User: The target is a YhcH/YjgK/YiaL family protein from Prevotella, possibly a single domain of it: MVIADLNAACRYYGLHPKMKELMEYVLHHDFSGQEAGRITLDGRGLFINLDEVELKTKDRQRLEFHRRYIDMQVPLLKEETMGWTPVSGLGIPDIAYNPDTDCGFYTQEAKEYFKVRPGLFVLFFPEDAHAPVIGDGRQRKLVGKIRL

The starting design is a 67-residue minibinder: RKPYAAAGGDDDEDDPNYLSLAELREEMRDPRNLPEVIMALPARYPRSPRGQRLFDEAWERFKAYLQ

In silico complex, binder last:
């Protein structure tokens, strides 16, 4: 898992062949007037979901993981709390991994929580179970996806 | 029966080969369907306010069902 300043994004370009393309798009594109939706950069191999969501209390948020994609999560509107736990510490998911949706779920709370303000980003890899969108009110955020 | 969702993060809400939001609401009336509804909603309706609210209902019922 990575949490860092977008201004230091170039430090992380070596983590995947498509990481630079994703981060450069996020750094240089103006999302302020864009309608929520999927922005396709390279077929199903690289895209960004621009989402509008209601933040939830910690106890109402699911803990999830993926196996086929890296997440780059970027809050745009306000500070957001995100939970994190290594998948290796969790045991059998309460909802089994489904390769059709690339997702599995746990009902337990994350073991670590951190705050992510606009201007920061988070990378979640397949070993990173995460519980994003914790807080109060509406959020607007990017979820970049890199296919592994 | 129609499948709940497809692989690859496809979010075409009008795909007739998969359950609509209304059909997913009907399916969740049986608590045994909650895991598949919970799995499908973020894959098919990630930006739908109605989809997000239905997910929240399904998730709370699923946690209660486990207890």
């Amino acid at each position: 898992m990575v949490i860092a300043d977008l201004n230091a994004a170039c430090r992380y370009y070596g983590l995947h062949p498509k990481m630079k393309e994703l981060m450069e798009y996020v750094l240089h594109h103006d999302f302020s007037g864009q309608e929520a939706g999927r922005i396709t950069l390279d077929g199903r191999g690289l895209f960004i979901n621009l989402d509008e969501v209601e933040l939830k209390t910690k106890d109402r948020q699911r803990l999830e993981f993926h196996r086929r994609y890296i997440d780059m999560q970027v809050p745009l509107l306000k500070e957001e709390t995100m939970g994190w736990t290594p998948v290796s510490g969790l045991g059998i998911p309460d909802i089994a991994y489904n390769p059709d949706t690339d997702c599995g779920f746990y009902t337990q709370e994350a073991k670590e929580y951190f705050k992510v303000r606009p201007g920061l980003f988070v990378l979640f890899f397949p070993e990173d179970a995460h519980a994003p969108v914790i807080g109060d009110g509406r959020q607007r955020k990017l979820v970049g996806k890199i296919r592994l | 029966r129609k499948p709940y969702a497809a692989a690859g993060g496809d979010d075409d809400e009008d795909d007739p080969n998969y359950l609509s939001l209304a059909e997913l609401r009907e399916e969740m009336r049986d608590p045994r369907n909650l895991p598949e509804v919970i799995m499908a909603l973020p894959a098919r309706y990630p930006r739908s306010p109605r989809g997000q609210r239905l997910f929240d209902e399904a998730w709370e019922r699923f946690k209660a069902y486990l207890q």

Where does it sit?

Expert: The binder's second and third helices lie across target strands and loops, including I95, T101, F105 and R62, while its N-terminal loop reaches target D100. Every structure and binding effect here comes from a model, with no experiment behind it.

User: The first step is R47E+E60K. Binder R47 lies against target A36 and G37 and forms a salt bridge with target D51; binder E60 grazes target R60. What happens?

Expert: Predicted affinity decreases, so the starting design stays. E47 puts a negative charge beside target D51, and K60 has no lasting contact. Repulsion is a plausible cause, though the two reversals are not separated.

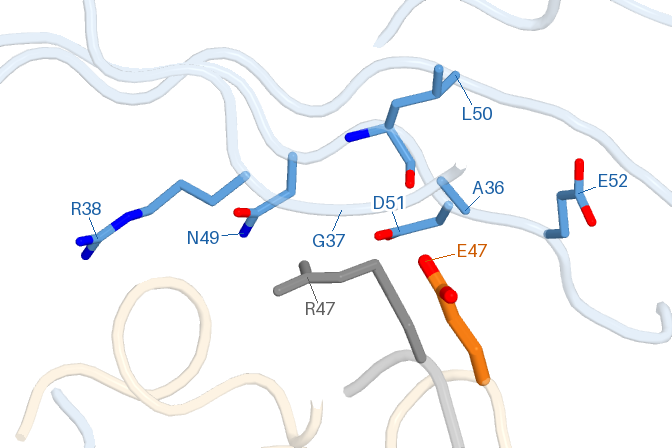
R47E near target A36, G37 and D51, with the old side chain gray, the new one orange and target residues blue. The close-ups each come from a single predicted structure, whose polar contacts are dashed; the text counts only contacts that most of the models share.

User: What about A7F+Q52V? Binder A7 touches target D100, and Q52 rests on target V53 while hydrogen-bonding to the target's E52 backbone.

Expert: The pair is predicted to be very damaging. The binder shifts, F7 finds no steady partner, and V52 meets target E54 instead. Valine's side chain cannot hydrogen-bond, which may contribute.

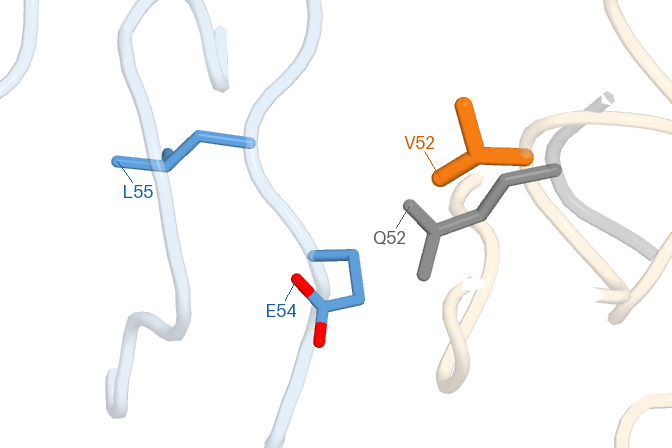
Q52V beside target E54 and L55, with the old binder superimposed on the new pose.

User: And A6E+Q52D? Binder A6 has no regular contact, and Q52 again has its backbone bond.

Expert: This ranks far lower, and the model cannot place the binder reliably. Aspartate is shorter than glutamine and brings negative charge toward target E52 and E54, a possible liability, but A6E could also matter.

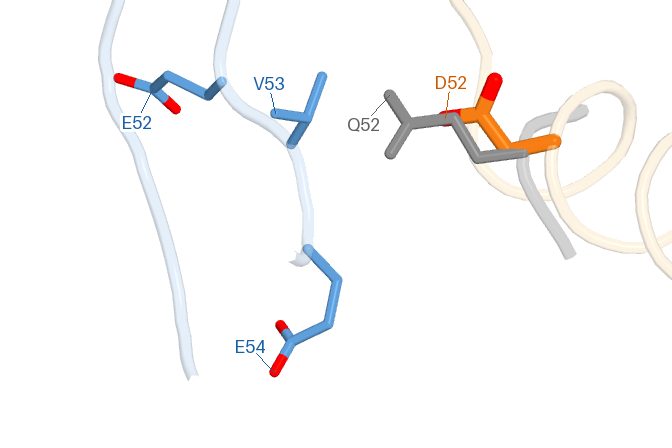
Q52D with target E52, V53 and E54.

User: How does A5L fare? Binder A5 sits in the N-terminal loop without a steady target contact.

Expert: The modelled interaction gets stronger, making this the best design so far. L5 lies against target T101, probably because its longer nonpolar side chain reaches a surface that alanine cannot.

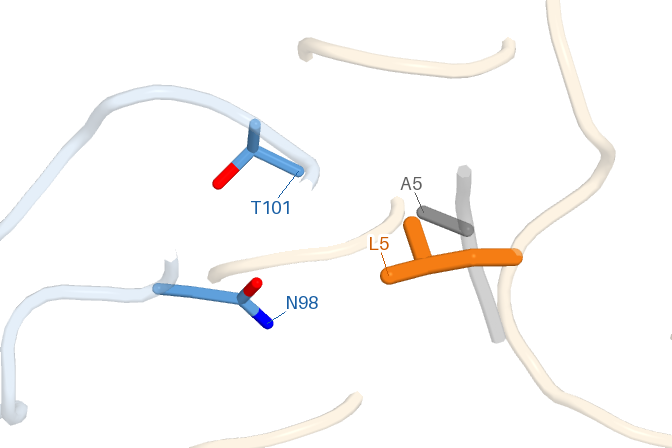
A5L with target N98 and T101.

User: Next is M39I+Q52I+F55Y. Binder M39 nestles among target N98, T101, C103 and F105, Q52 bonds to the target backbone at E52 and E54, and F55 leans on target R62.

Expert: Predicted affinity drops sharply, with no dependable binding geometry. Isoleucine at 52 gives up side-chain hydrogen bonding, and its branching may fit poorly at 39, but no single mutation can be blamed.

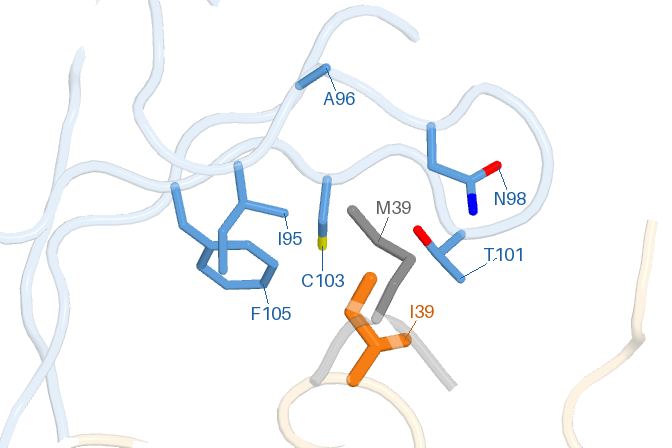
M39I among target N98, T101, C103 and F105.

User: What does R47F+F55L do? It replaces the binder's partners for target D51 and R62.

Expert: It ranks much lower, and the binder's placement becomes uncertain. Losing both a salt bridge and an aromatic face against arginine could explain that. The A5L design stays.

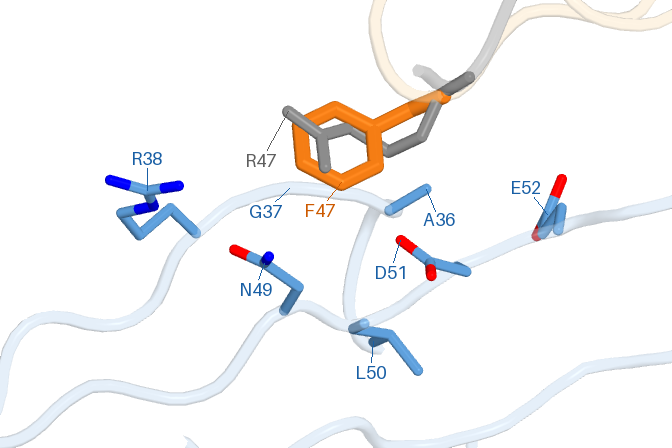
R47F near target A36, G37 and D51.

User: Consider M39Q+P42I. Binder M39 occupies its niche by target C103 and F105, while P42, also in the second helix, has no stable contact.

Expert: Together they are predicted to be advantageous, and both carry forward. Q39 touches target I95, N98 and T101, hydrogen-bonding to T101 and to the backbone of A96 and C103. I42 brushes target R62, C103 and F105, while L5 loses its contact. Glutamine's amide seems suited to the loop's polar groups, though removing a helix proline may help too.

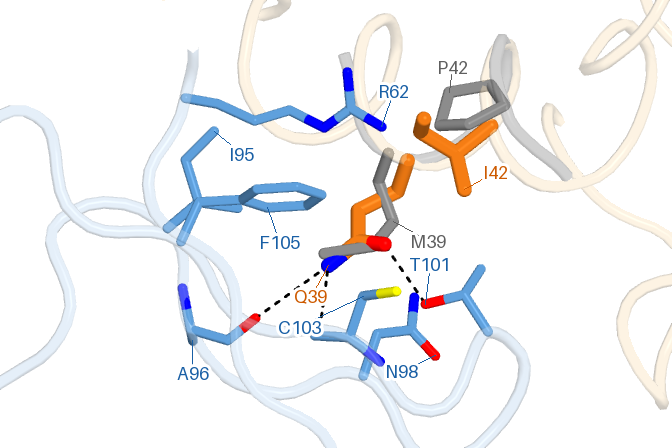
M39Q+P42I with target A96, T101, C103 and F105.

User: And P35K+D56E+E60Y? Binder P35 touches target I95, binder D56 forms a salt bridge with target K56, and binder E60 now rests on target R60.

Expert: The modelled interaction gets much weaker. All three new residues keep those partners, so their own contacts do not explain it. Elsewhere, binder I38 leaves target F105, and Q39 loses target N98 and its bond to A96, suggesting a subtly disturbed fit.

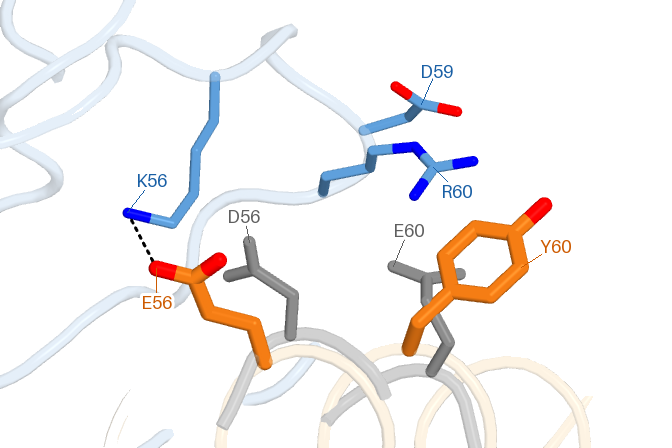
D56E+E60Y near target K56, D59 and R60.

User: What about P46G? Binder P46, in the second helix, makes no consistent contact.

Expert: It is predicted to be tolerated, with little net change, and is not kept. G46 forms a backbone-to-backbone hydrogen bond with target E52, plausibly because glycine has the amide hydrogen that proline lacks. Binder R47 loses its salt bridge to target D51, perhaps offsetting the gain.

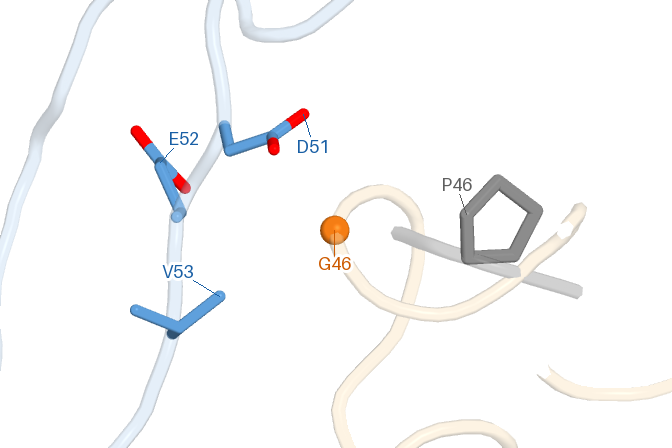
P46G beside target D51, E52 and V53.

User: How about A43L? Binder A43 only just reaches target T101.

Expert: Predicted affinity is essentially unchanged, so the best design so far stands. L43 and binder I42 both settle against target T101, but binder E60 leaves target R60. The extra bulk evidently fits without a clear benefit.

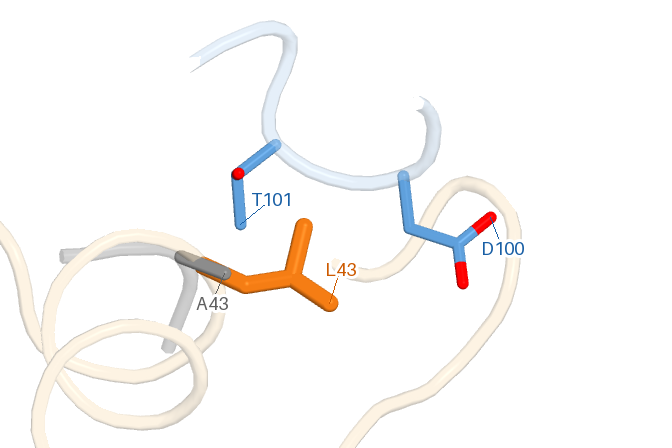
A43L with target D100 and T101.

User: Now Q39L+F62W+K63L. Binder Q39 has its bonds to the target loop, F62 contacts target D94, I95 and T107, and K63 touches target T107 and bonds to the target's D59 backbone.

Expert: The combination ranks far lower and yields no trustworthy arrangement. Leucine side chains cannot make the hydrogen bonds at 39 or 63, and tryptophan may crowd position 62. Any of these could be responsible.

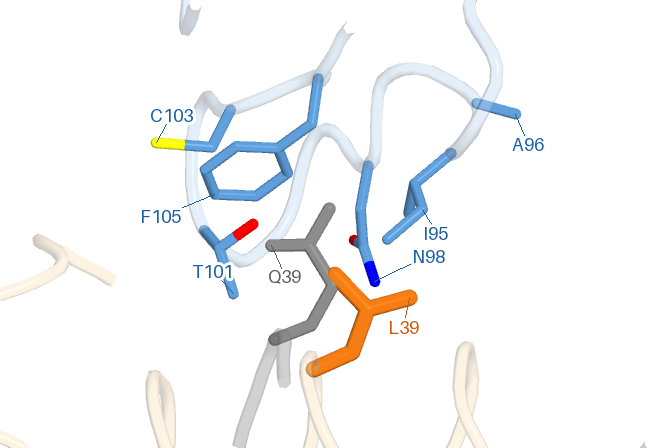
Q39L among target I95, A96, T101 and C103.

User: What does G51A do? Binder G51 is in the third helix, with no sustained target contact.

Expert: It is predicted to be damaging and is dropped. A51 also stays clear of the target, and binder E60 loses target R60. The contacts offer no clear explanation.

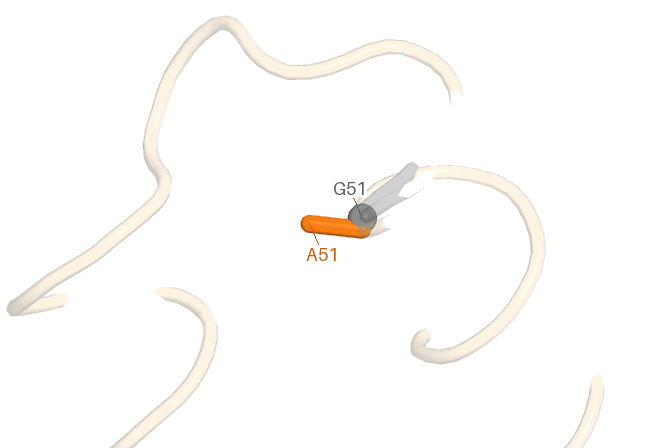
G51A, with no target residue near enough to draw.

User: And K63P+L66M? Binder K63 engages target D59 and T107, and L66 lies against target D94.

Expert: Predicted affinity falls steeply, and the model finds no convincing placement. Proline removes lysine's hydrogen-bonding group and probably distorts the third helix, although L66M is not tested alone.

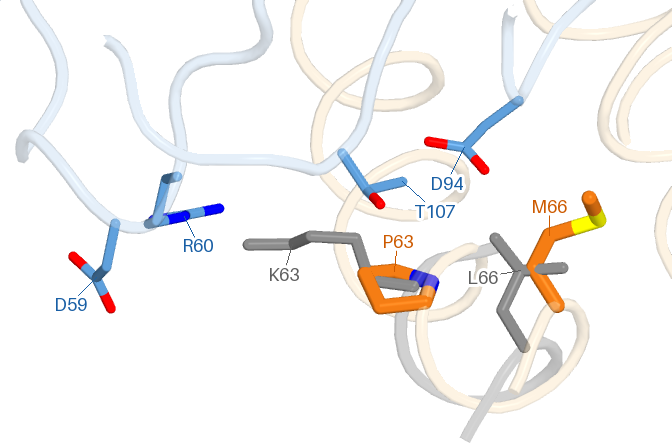
K63P+L66M with target D59, R60, D94 and T107.

User: What about F55M, where the binder's ring rests on target R62?

Expert: It ranks about level and is not adopted. M55 keeps the contact with target R62, suggesting that a flexible nonpolar chain can stand in for the ring.

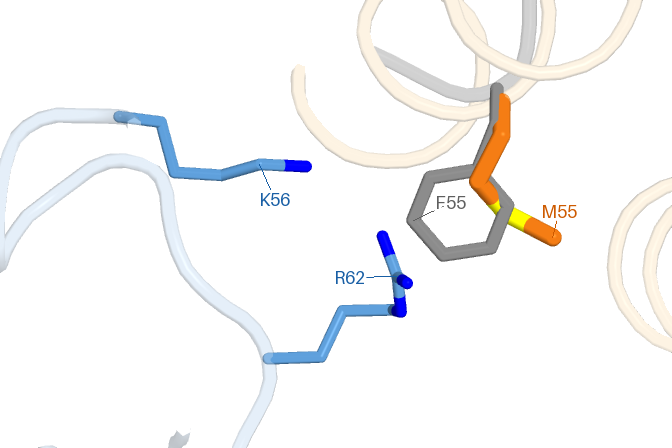
F55M near target K56 and R62.

User: Next comes Y4F+A43L+P46G. Binder Y4 and P46 have no steady contacts, and A43 skims target T101.

Expert: Predicted affinity increases, and this becomes the best design so far. L43 lies against target T101, G46 bonds to the target's E52 backbone, and F4 has no regular partner. Binder I42 sits more firmly on target T101 and C103, and L5 reaches target D100. The R47 salt bridge and Q52's bond to target E52 disappear. A43L and P46G are each neutral alone, so they may cooperate, or Y4F may act indirectly.

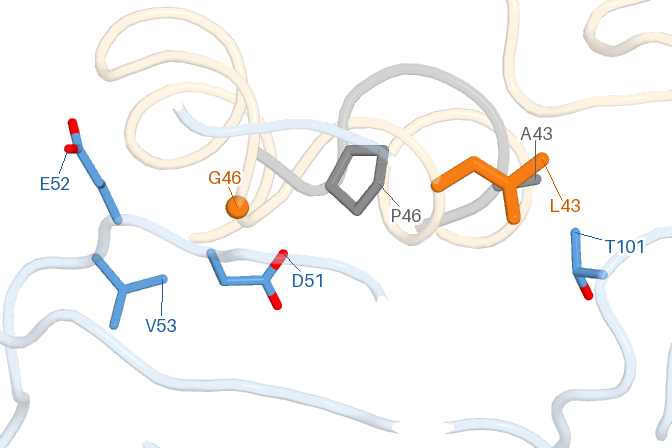
P46G+A43L with target E52, V53 and T101, with the old binder superimposed on the new pose.

User: What happens with I38L+Y45R+R50E? Binder I38 contacts target I95 and F105. Y45 lies against target V53, R62 and V133 and hydrogen-bonds to target K56 and R62, while binder R50 has no steady partner.

Expert: The modelled interaction gets weaker, so these are discarded. L38 keeps only target I95, and E50 makes no lasting contact. R45 forms a salt bridge with target E64 but sits near the positive target R62. That repulsion and the lost packing probably outweigh the new bridge.

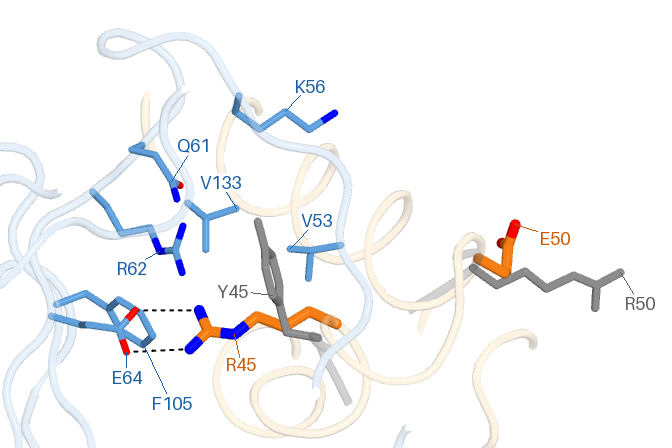
Y45R+R50E with target V53, K56, R62, E64 and V133.

User: Which design is best overall?

Expert: The one carrying Y4F+A5L+M39Q+P42I+A43L+P46G ranks far higher than the start and has a confidently predicted interface: RKPFLAAGGDDDEDDPNYLSLAELREEMRDPRNLPEVIQALILRYGRSPRGQRLFDEAWERFKAYLQ

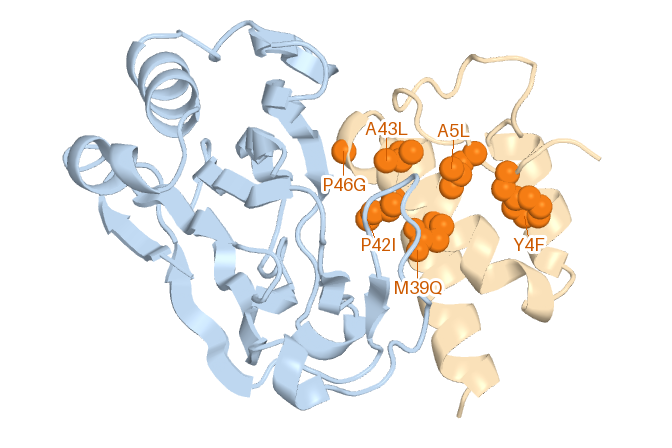
The final complex, with the target pale blue, the binder pale orange and side chains that differ from the start as orange spheres.

User: What does this target want from a binder?

Expert: The predictions favor nonpolar cover around target I95, T101, C103 and F105, supplied by binder L5, P35, I38, I42 and L43, with Q39 hydrogen-bonding to the loop among them. Only A5L shows a predicted gain on its own.

Along target E52 to E54, they favor backbone hydrogen bonds from binder G46 and Q52. Target R62 suits broad, uncharged side chains: binder Y45, W59, and phenylalanine or methionine at 55. Binder D56 pairs with target K56, K63 bonds to the target's D59 backbone, and F62 and L66 cover the area around target D94. The salt bridge to target D51 appears dispensable.

The predictions argue against like charges near target D51 or R62, proline at binder position 63, alanine at 51, aliphatic replacements at 39, and replacing Q52. Apart from G51A, these warnings come from combined mutations, so the blame remains an inference.